An antibody Fv against a bacterial polymerase nucleotidyl transferase domain-containing protein

Our starting design is an antibody Fv that sits across strands, loops and helices of its target, a bacterial polymerase nucleotidyl transferase domain-containing protein. Every structure and binding outcome here is computed, and none has been measured.

The target sequence: MKKNKILMMIKNSVKSIDPSAIVILFGSYARGDNKKESDIDLLILLNKDSVSRNDEKQIKYPLYEIEFEIGKIISPIVLTLKDWTSKHKITPFYENVTQEGIIL

The starting design: VH: QVQLVQSGAEVKKPGASVKVSCKASGYTNDIFYIHWVRQAPGQGLEWMGYIDFEDGDTKYHQNFKDRVTMTRDTSISTAYMELSRLRSDDTAVYYCARNLIYSDKDFTFAYWGQGTTVTVSS VL: DIVMSQSPSSLSASVGDRVTITCKSSQSIIYSETKVNLLAWYQQKPGKSPKLLIYWAKLLASGVPDRFSGSGSGTDFTLTISSLQPEDFATYYCQQSYDGVTFGQGTKLEIK

Computed backbone of the complex, before any changes:
């Protein structure tokens, strides 16, 4: 799973922009029940106070280039560590990521 | 829901071996670590090591390296910890635990088995 | 091993009190790539498994009341209970995962 070539491309892309970012795979790819048409769902946690529009663009746009190259949809969500635990911890999303997620 | 269910209590004599099982349920993949942590009566928590459930790779704390073997059976989602050449100071509750989010760099234990009491007495 | 030293070893307090427990590591446990502290706090009641309270020094685990908080960085860490409740009487452990896993010796919190 973590050694998958596509997932390593994704991790390396994000880390080249923000070395301190935490990249978490979740959804069907993390569970192993993904199908050919399944999205690659990513949670990207930034160790900073807020996510600016520029932060999002710099992270997401290179991922969309990878999406085009591999012919699969990449669905990135970018949050701060603070927002992840304060705003989302009681949501089904938080439960799914913590139970099935894989830090790349 | 993620659950870890351990085998029942054991009473052993010095020199024997014990094998504790930990069945993981509520998982959709085999991509997690199972850690083993023990606690002697009235004492704190002592980490023993882990097994990577995906590939079977293990890491043991130096205090147990000579006597512990951790294995897993992916077909029944079960991890095992075997401790050999038991001594009276091996009397403890043995826990299995799983990290919150799979990582080879961060071991935060969000899920714990109920514990298995192992008593070693002559 | 990285040594985790907790203080105090035991503590008596009343319901409603503000309680602080400290944990000191023998070396920095900041992971340089992510700048998070690889420190967790656990609560354990007699006969029960440990329960995760705080991870990465400051992040509250799911289902944990917000009267619990974590602070600190590097080598010095604090768990705070802002207003002690009857169910909070337990033993508390800090834990590092920067290099292997080690736990503090525990802090027993008793009712006064």
């Amino acid at each position: 799973m973590k050694k998958n070539k596509i997932l390593m491309m994704i991790k390396n892309s994000v880390k080249s922009i923000d070395p301190s970012a935490i990249v978490i795979l979740f959804g069907s790819y993390a569970r192993g029940d993904n199908k050919k048409e399944s999205d690659i769902d990513l949670l990207i946690l930034l160790n900073k106070d807020s996510v600016s529009r520029n932060d999002e663009k710099q992270i997401k746009y290179p991922l969309y280039e990878i999406e085009f190259e591999i012919g699969k949809i990449i669905s990135p969500i970018v949050l701060t560590l603070k927002d992840w635990t304060s705003k989302h911890k009681i949501t089904p999303f938080y439960e799914n990521v913590t139970q099935e997620g894989i830090i790349l | 829901q993620v659950q870890l269910v351990q085998s029942g209590a054991e009473v052993k004599k010095p020199g024997a071996s014990v094998k504790v099982s930990c069945k993981a349920s509520g998982y959709t993949n085999d991509i997690f670590y199972i850690h083993w942590v023990r606690q002697a009566p009235g004492q704190g928590l002592e980490w023993m090591g882990y097994i990577d459930f995906e590939d079977g790779d293990t890491k043991y704390h130096q205090n147990f390296k000579d006597r512990v073997t951790m294995t897993r059976d992916t077909s029944i989602s079960t991890a095992y910890m075997e401790l050999s050449r038991l001594r009276s100071d091996d009397t403890a509750v043995y826990y299995c635990a799983r990290n919150l989010i799979y990582s080879d760099k961060d071991f935060t234990f969000a899920y714990w088995g109920q514990g298995t009491t192992v008593t070693v007495s002559s | 091993d990285i040594v985790m030293s907790q203080s105090p070893s035991s503590l008596s307090a009343s319901v409603g009190d503000r309680v602080t427990i400290t944990c000191k590591s023998s070396q920095s446990i900041i992971y340089s790539e992510t700048k998070v502290n690889l420190l967790a706090w656990y609560q354990q009641k007699p006969g029960k498994s440990p329960k995760l309270l705080i991870y990465w020094a400051k992040l509250l685990a799911s289902g944990v009341p917000d009267r619990f908080s974590g602070s600190g960085s590097g080598t010095d860490f604090t768990l705070t209970i802002s207003s002690l409740q009857p169910e909070d009487f337990a033993t508390y452990y800090c834990q590092q995962s920067y290099d292997g896993v080690t736990f503090g010796q525990g802090t027993k919190l008793e009712i006064k």

Numbering is sequential along each chain. In CDR-H3, heavy-chain Ile101 nestles among target Ile24, Thr98, Gly101 and Ile103, while heavy-chain Tyr102 pairs its backbone with that of target Ile103. CDR-H1 reaches target Ala30 and Arg31, and light-chain Trp56, in CDR-L2, covers target Ile22 and Leu81. Each variant is made from the running best, initially this design.

Variant 1. We begin with light-chain glutamate 33 to glutamine, in CDR-L1, which is predicted to bind far worse. The glutamate only grazes target Pro19 and Ser20, yet with glutamine the model cannot place the antibody reliably. Since the shape hardly changes, the negative charge may matter, though those faint contacts do not explain why.

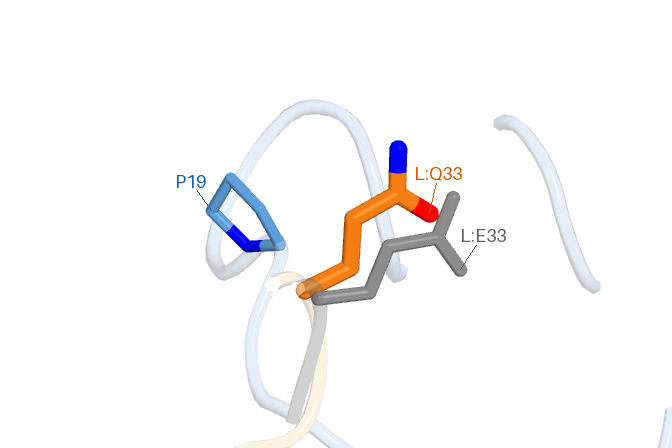
Light-chain glutamate 33 (gray) to glutamine (orange), with target Pro19 (blue). Each close-up shows one of several predicted models, with close polar atoms joined by dashes; the description keeps to bonds found in a majority of the models.

Variant 2. Heavy-chain isoleucine 31 to tyrosine, with light-chain serine 62 to glutamate, scores far below the start. In CDR-H1, Ile31 rests against target Ile102; in CDR-L2, Ser62 meets target Tyr94 and hydrogen-bonds to target Glu95. The variant has no dependable pose. A bulky ring could crowd the first site, or like charges could repel at the second, but we cannot separate the effects.

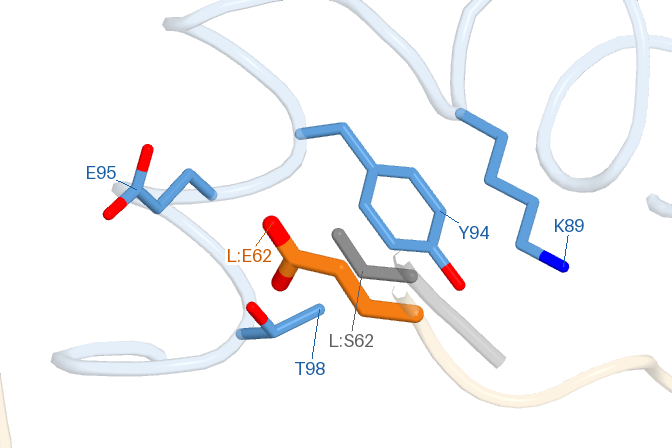
Light-chain serine 62 to glutamate, with target Lys89, Tyr94, Glu95 and Thr98.

Variant 3. With heavy-chain serine 103 to arginine, in CDR-H3, the antibody is far less likely to bind, by the model. The small serine lies against target Ile103, whereas the arginine variant's placement is uncertain. A long, charged side chain plausibly fits poorly beside that hydrophobic residue.

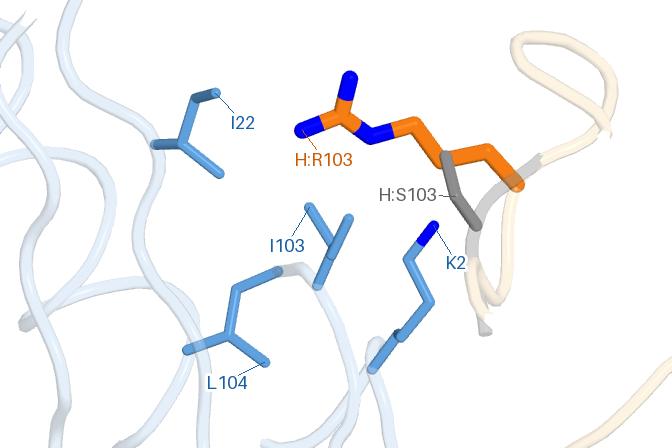
Heavy-chain serine 103 to arginine, overlaid on the earlier pose, with target Lys2, Ile22, Ile103 and Leu104.

Variant 4. Light-chain valine 36 to serine and leucine 60 to aspartate are together computed to be strongly unfavorable, so we still keep the start. Val36, in CDR-L1, skims target Asn47 and Leu81, and Leu60, in CDR-L2, skims target Lys89 and Tyr94. No convincing complex emerges afterward. Both mutations remove hydrophobic side chains that might support their loops, and either could be responsible.

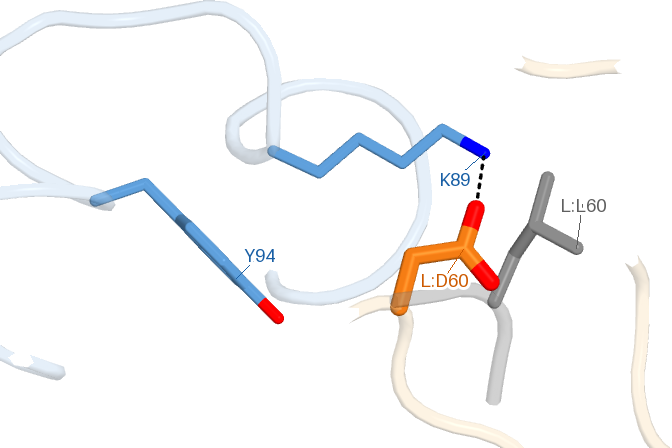
Light-chain leucine 60 to aspartate, with target Lys89 and Tyr94.

Variant 5. Next, heavy-chain lysine 105 to phenylalanine, in CDR-H3, is predicted to bind better and becomes the running best. The lysine has no lasting contact with the target, but the ring settles against target Ile103, probably shielding more of that hydrophobic surface from water. Elsewhere, light-chain Glu33 gains packing and a salt bridge with target Lys15, which suggests a role for the charge removed in variant 1.

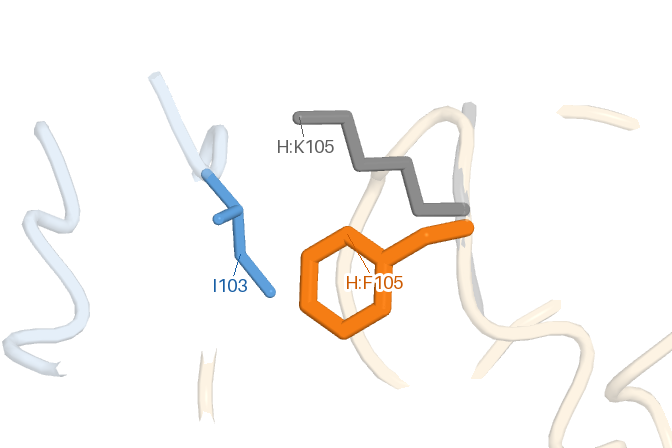
Heavy-chain lysine 105 to phenylalanine, with target Ile103.

Variant 6. Heavy-chain arginine 98 to histidine scores far below the running best. From the base of CDR-H3, the arginine hydrogen-bonds to the backbone of target Gln99. With histidine, the model finds no trustworthy arrangement. Being shorter and mostly uncharged, histidine may be unable to supply that bond or to support the loop in the same way.

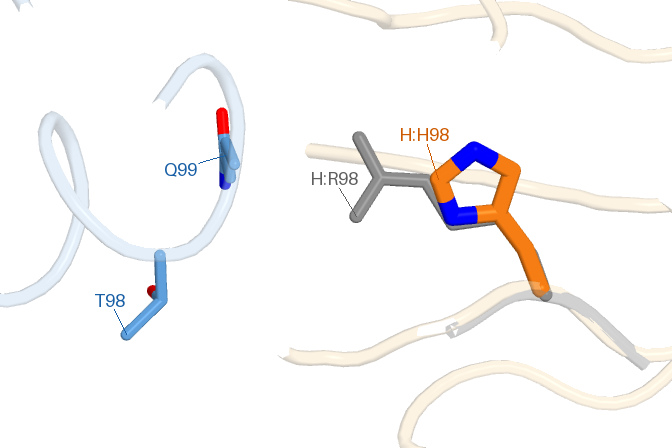
Heavy-chain arginine 98 to histidine, overlaid on the earlier pose, with target Thr98 and Gln99.

Variant 7. Heavy-chain isoleucine 101 to methionine, with light-chain alanine 61 to glycine, is computed to be favorable, and both carry forward. Methionine meets the same target residues as isoleucine: Ile24, Thr98, Gly101 and Ile103. In CDR-L2, glycine gives up alanine's slight contact with target Tyr94. Hydrogen bonds appear between heavy-chain Asn29 and the target Arg31 backbone, and between the light-chain Leu60 backbone and target Thr85. Heavy-chain Tyr111 also reaches target Gln99, while light-chain Glu33 loses its packing against target Lys15. The interface may be settling differently, though this comparison alone credits neither mutation.

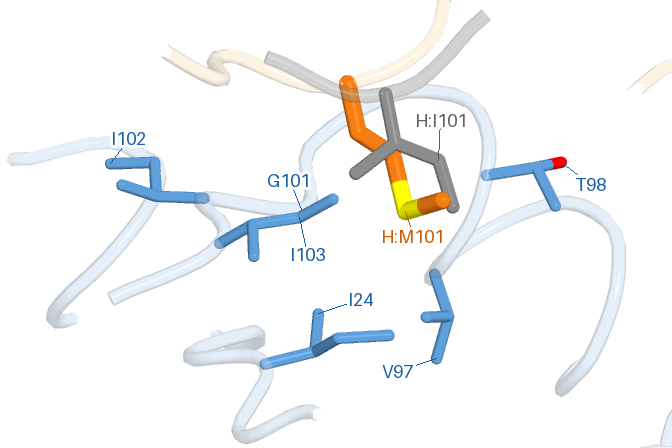
Heavy-chain isoleucine 101 to methionine, with target Ile24, Thr98, Gly101 and Ile103.

Variant 8. In CDR-H3, heavy-chain leucine 100 to aspartate and aspartate 104 to serine make binding far less likely, by the model. Beforehand, Leu100 leans on target Thr98 and Asp104 forms a salt bridge with target Lys2; afterward, the pose is too uncertain to read. Putting charge into a packed site and removing it from an ion pair could each be costly.

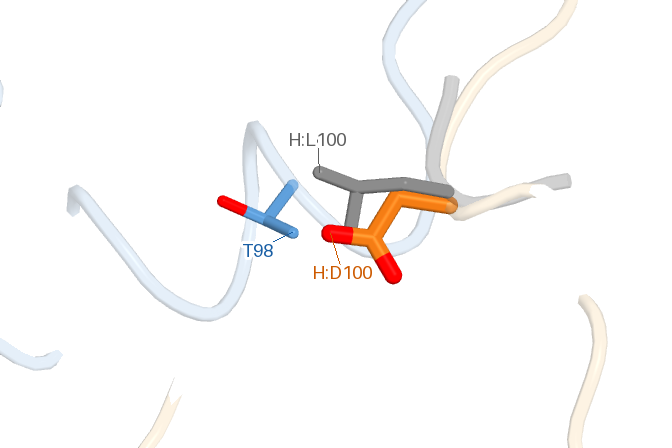
Heavy-chain leucine 100 to aspartate, with target Thr98.

Variant 9. Light-chain tyrosine 55 to valine, in the framework, is predicted to bind worse. Tyrosine hydrogen-bonds to target Tyr94, while valine, short and without a hydroxyl, keeps no regular contact. The backbone bond from heavy-chain Tyr102 to target Gly101 also goes, as do the contacts of heavy-chain Tyr111 with target Gln99 and light-chain Leu60 with target Thr85. This tyrosine may therefore help position both chains.

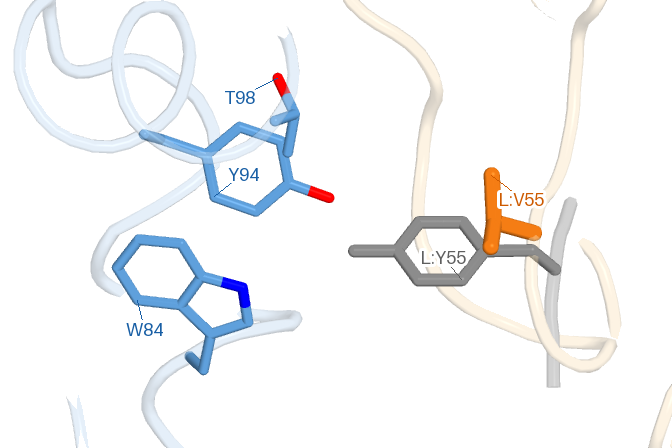
Light-chain tyrosine 55 to valine, with target Trp84, Tyr94 and Thr98.

Variant 10. Light-chain lysine 58 to phenylalanine, in CDR-L2, scores above the running best and replaces it. Where lysine merely brushes target Thr85, phenylalanine presses against both Leu81 and Thr85, a turn apart on a target helix. The leucine side chain and the threonine methyl offer a nonpolar surface, which likely suits a ring better than a charge.

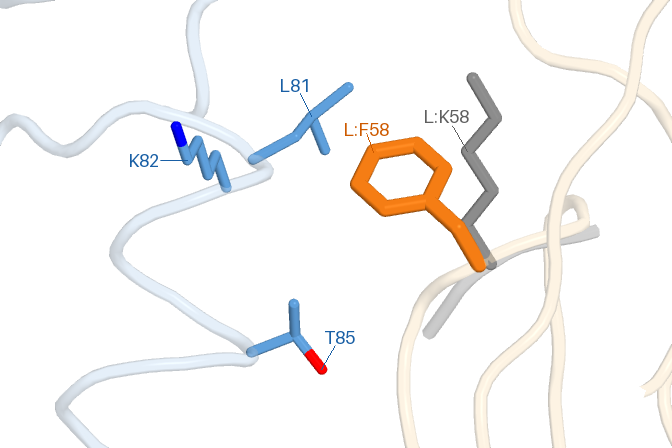
Light-chain lysine 58 to phenylalanine, with target Leu81, Lys82 and Thr85.

Variant 11. Heavy-chain leucine 100 to isoleucine, with light-chain serine 62 to arginine, is computed to be strongly unfavorable. Leucine's packing against target Thr98 fades to isoleucine's glancing contact with Thr98 and Gln99. The serine, by now only skimming the target, gives way to an arginine that forms a salt bridge with target Glu95, and heavy-chain Glu54 pairs with target Lys2. However, heavy-chain Val2 leaves target Gln99, and heavy-chain Asn29 and Tyr102 lose their bonds to the backbones of target Arg31 and Gly101, respectively. The new salt bridges apparently cannot compensate, whichever mutation causes the losses.

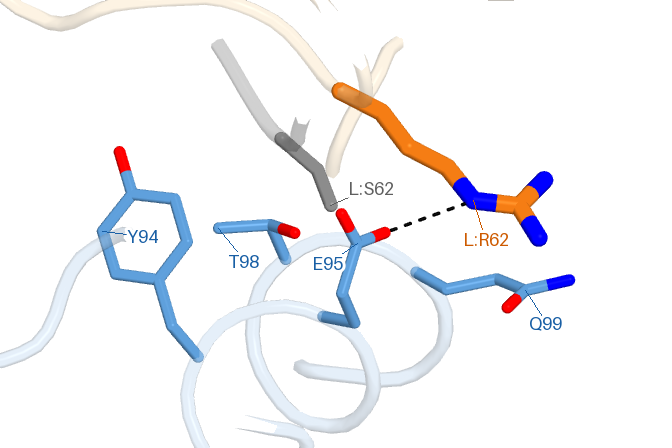
Light-chain serine 62 to arginine, with target Tyr94, Glu95, Thr98 and Gln99.

Variant 12. Heavy-chain methionine 101 to isoleucine, reversing part of variant 7, is predicted to bind worse, so methionine stays. Isoleucine keeps the same target neighbors and even adds Ile102. Yet heavy-chain Thr28 and Asn29 lose their bonds to the target Arg31 backbone, and heavy-chain Tyr111 leaves target Gln99. This isolates a contribution from methionine, whose flexible, unbranched side chain may let the surrounding loops seat more closely.

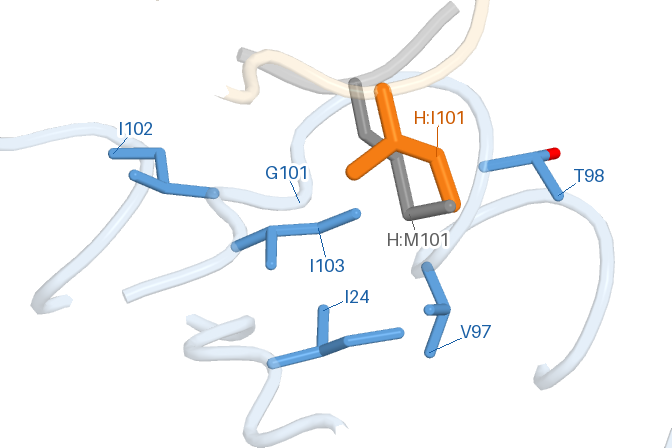
Heavy-chain methionine 101 to isoleucine, with target Ile24, Thr98, Gly101, Ile102 and Ile103.

Variant 13. With heavy-chain tyrosine 102 to arginine and phenylalanine 105 to proline, the design scores far below the running best. The tyrosine lies against target Lys2 and Ile102 and pairs its backbone with target Gly101 and Ile103, while the phenylalanine covers Ile103. The variant cannot be placed with confidence. Arginine could be repelled by target Lys2, and proline could distort CDR-H3, but neither is tested alone.

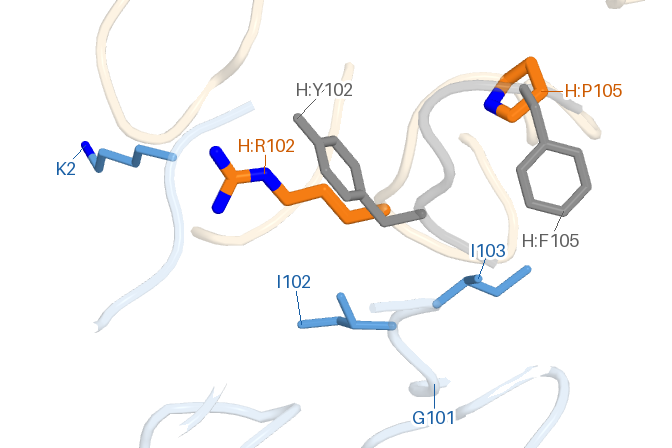
Heavy-chain tyrosine 102 to arginine and phenylalanine 105 to proline, with target Lys2, Gly101, Ile102 and Ile103.

Variant 14. Heavy-chain phenylalanine 109 to leucine, in CDR-H3, is more likely to bind, by the model, and we carry it forward. Neither side chain makes sustained contact with the target, although heavy-chain Asn29 gains packing against target Arg31. Direct contacts do not explain this result; the smaller residue might let the loop adjust.

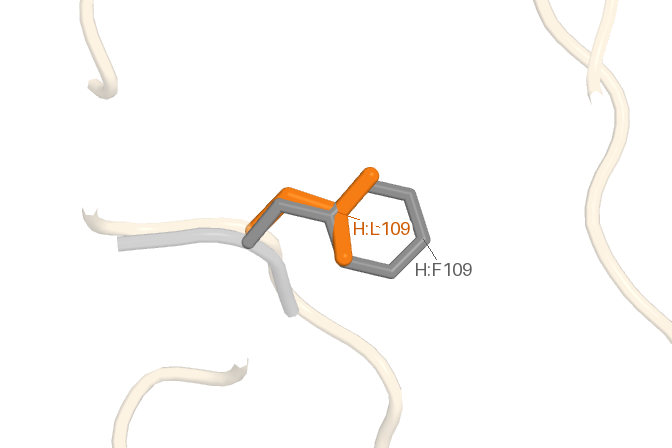
Heavy-chain phenylalanine 109 to leucine, with no target residue near enough to draw.

Variant 15. Light-chain leucine 59 to serine and leucine 60 to threonine, in CDR-L2, are computed to be unfavorable and are not kept. Position 59 still touches target Thr85. Position 60 retains its backbone bond to target Tyr94, but loses the one to Thr85 and its packing against Lys89. Heavy-chain Glu54 gains a bond to the target Met1 backbone, which seemingly does not offset these smaller, polar replacements.

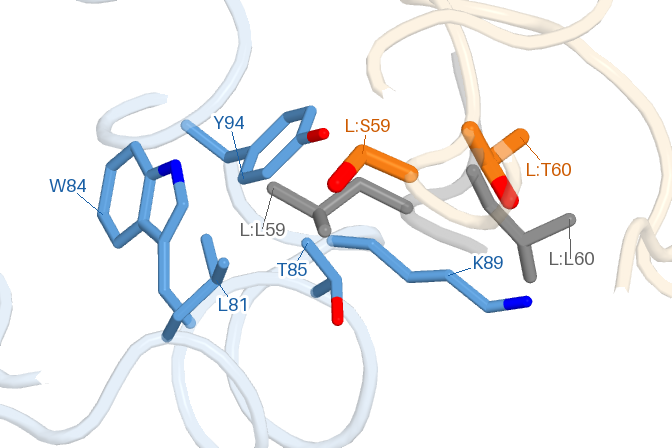
Light-chain leucine 59 to serine and leucine 60 to threonine, with target Leu81, Trp84, Thr85, Lys89 and Tyr94.

The overall best is variant 14, which has a confidently modelled interface and is predicted to bind far better than the start. It carries heavy-chain Met101, Phe105 and Leu109, and light-chain Phe58 and Gly61.

Its sequence: VH: QVQLVQSGAEVKKPGASVKVSCKASGYTNDIFYIHWVRQAPGQGLEWMGYIDFEDGDTKYHQNFKDRVTMTRDTSISTAYMELSRLRSDDTAVYYCARNLMYSDFDFTLAYWGQGTTVTVSS VL: DIVMSQSPSSLSASVGDRVTITCKSSQSIIYSETKVNLLAWYQQKPGKSPKLLIYWAFLLGSGVPDRFSGSGSGTDFTLTISSLQPEDFATYYCQQSYDGVTFGQGTKLEIK

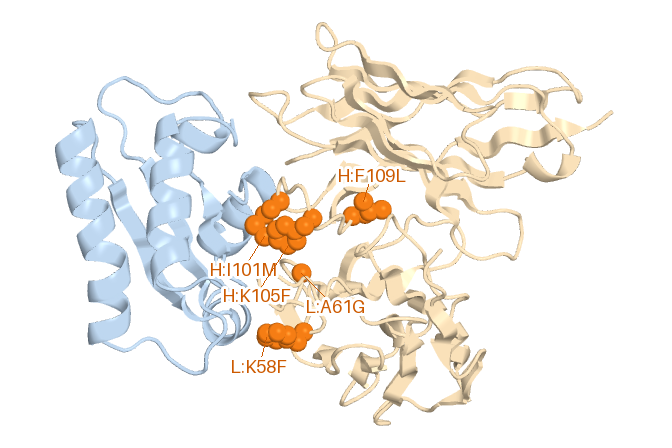
The whole final complex, with the target pale blue, the antibody pale orange, and side chains that differ from the start as orange spheres.

So what does this target want? On the heavy chain, the predictions favor hydrophobic cover for target Ile24, Thr98 and Ile103, supplied by leucine at 100, flexible methionine at 101 and phenylalanine at 105. They favor keeping serine at 103 and arginine at 98, which reaches the target Gln99 backbone. Heavy-chain Tyr102 provides backbone pairing and Asp104 answers target Lys2, though each is changed only alongside another residue. Away from the target, leucine is preferred to phenylalanine at 109.

On the light chain, they favor an acid at 33 near target Lys15, a hydrogen-bonding tyrosine at 55 for target Tyr94, a ring at 58 against target Leu81, and the leucine pair at 59 and 60. They argue against bringing charge onto the hydrophobic patches, shortening side chains that make hydrogen bonds, or adding salt bridges at the expense of packing and bonds to the target's backbone.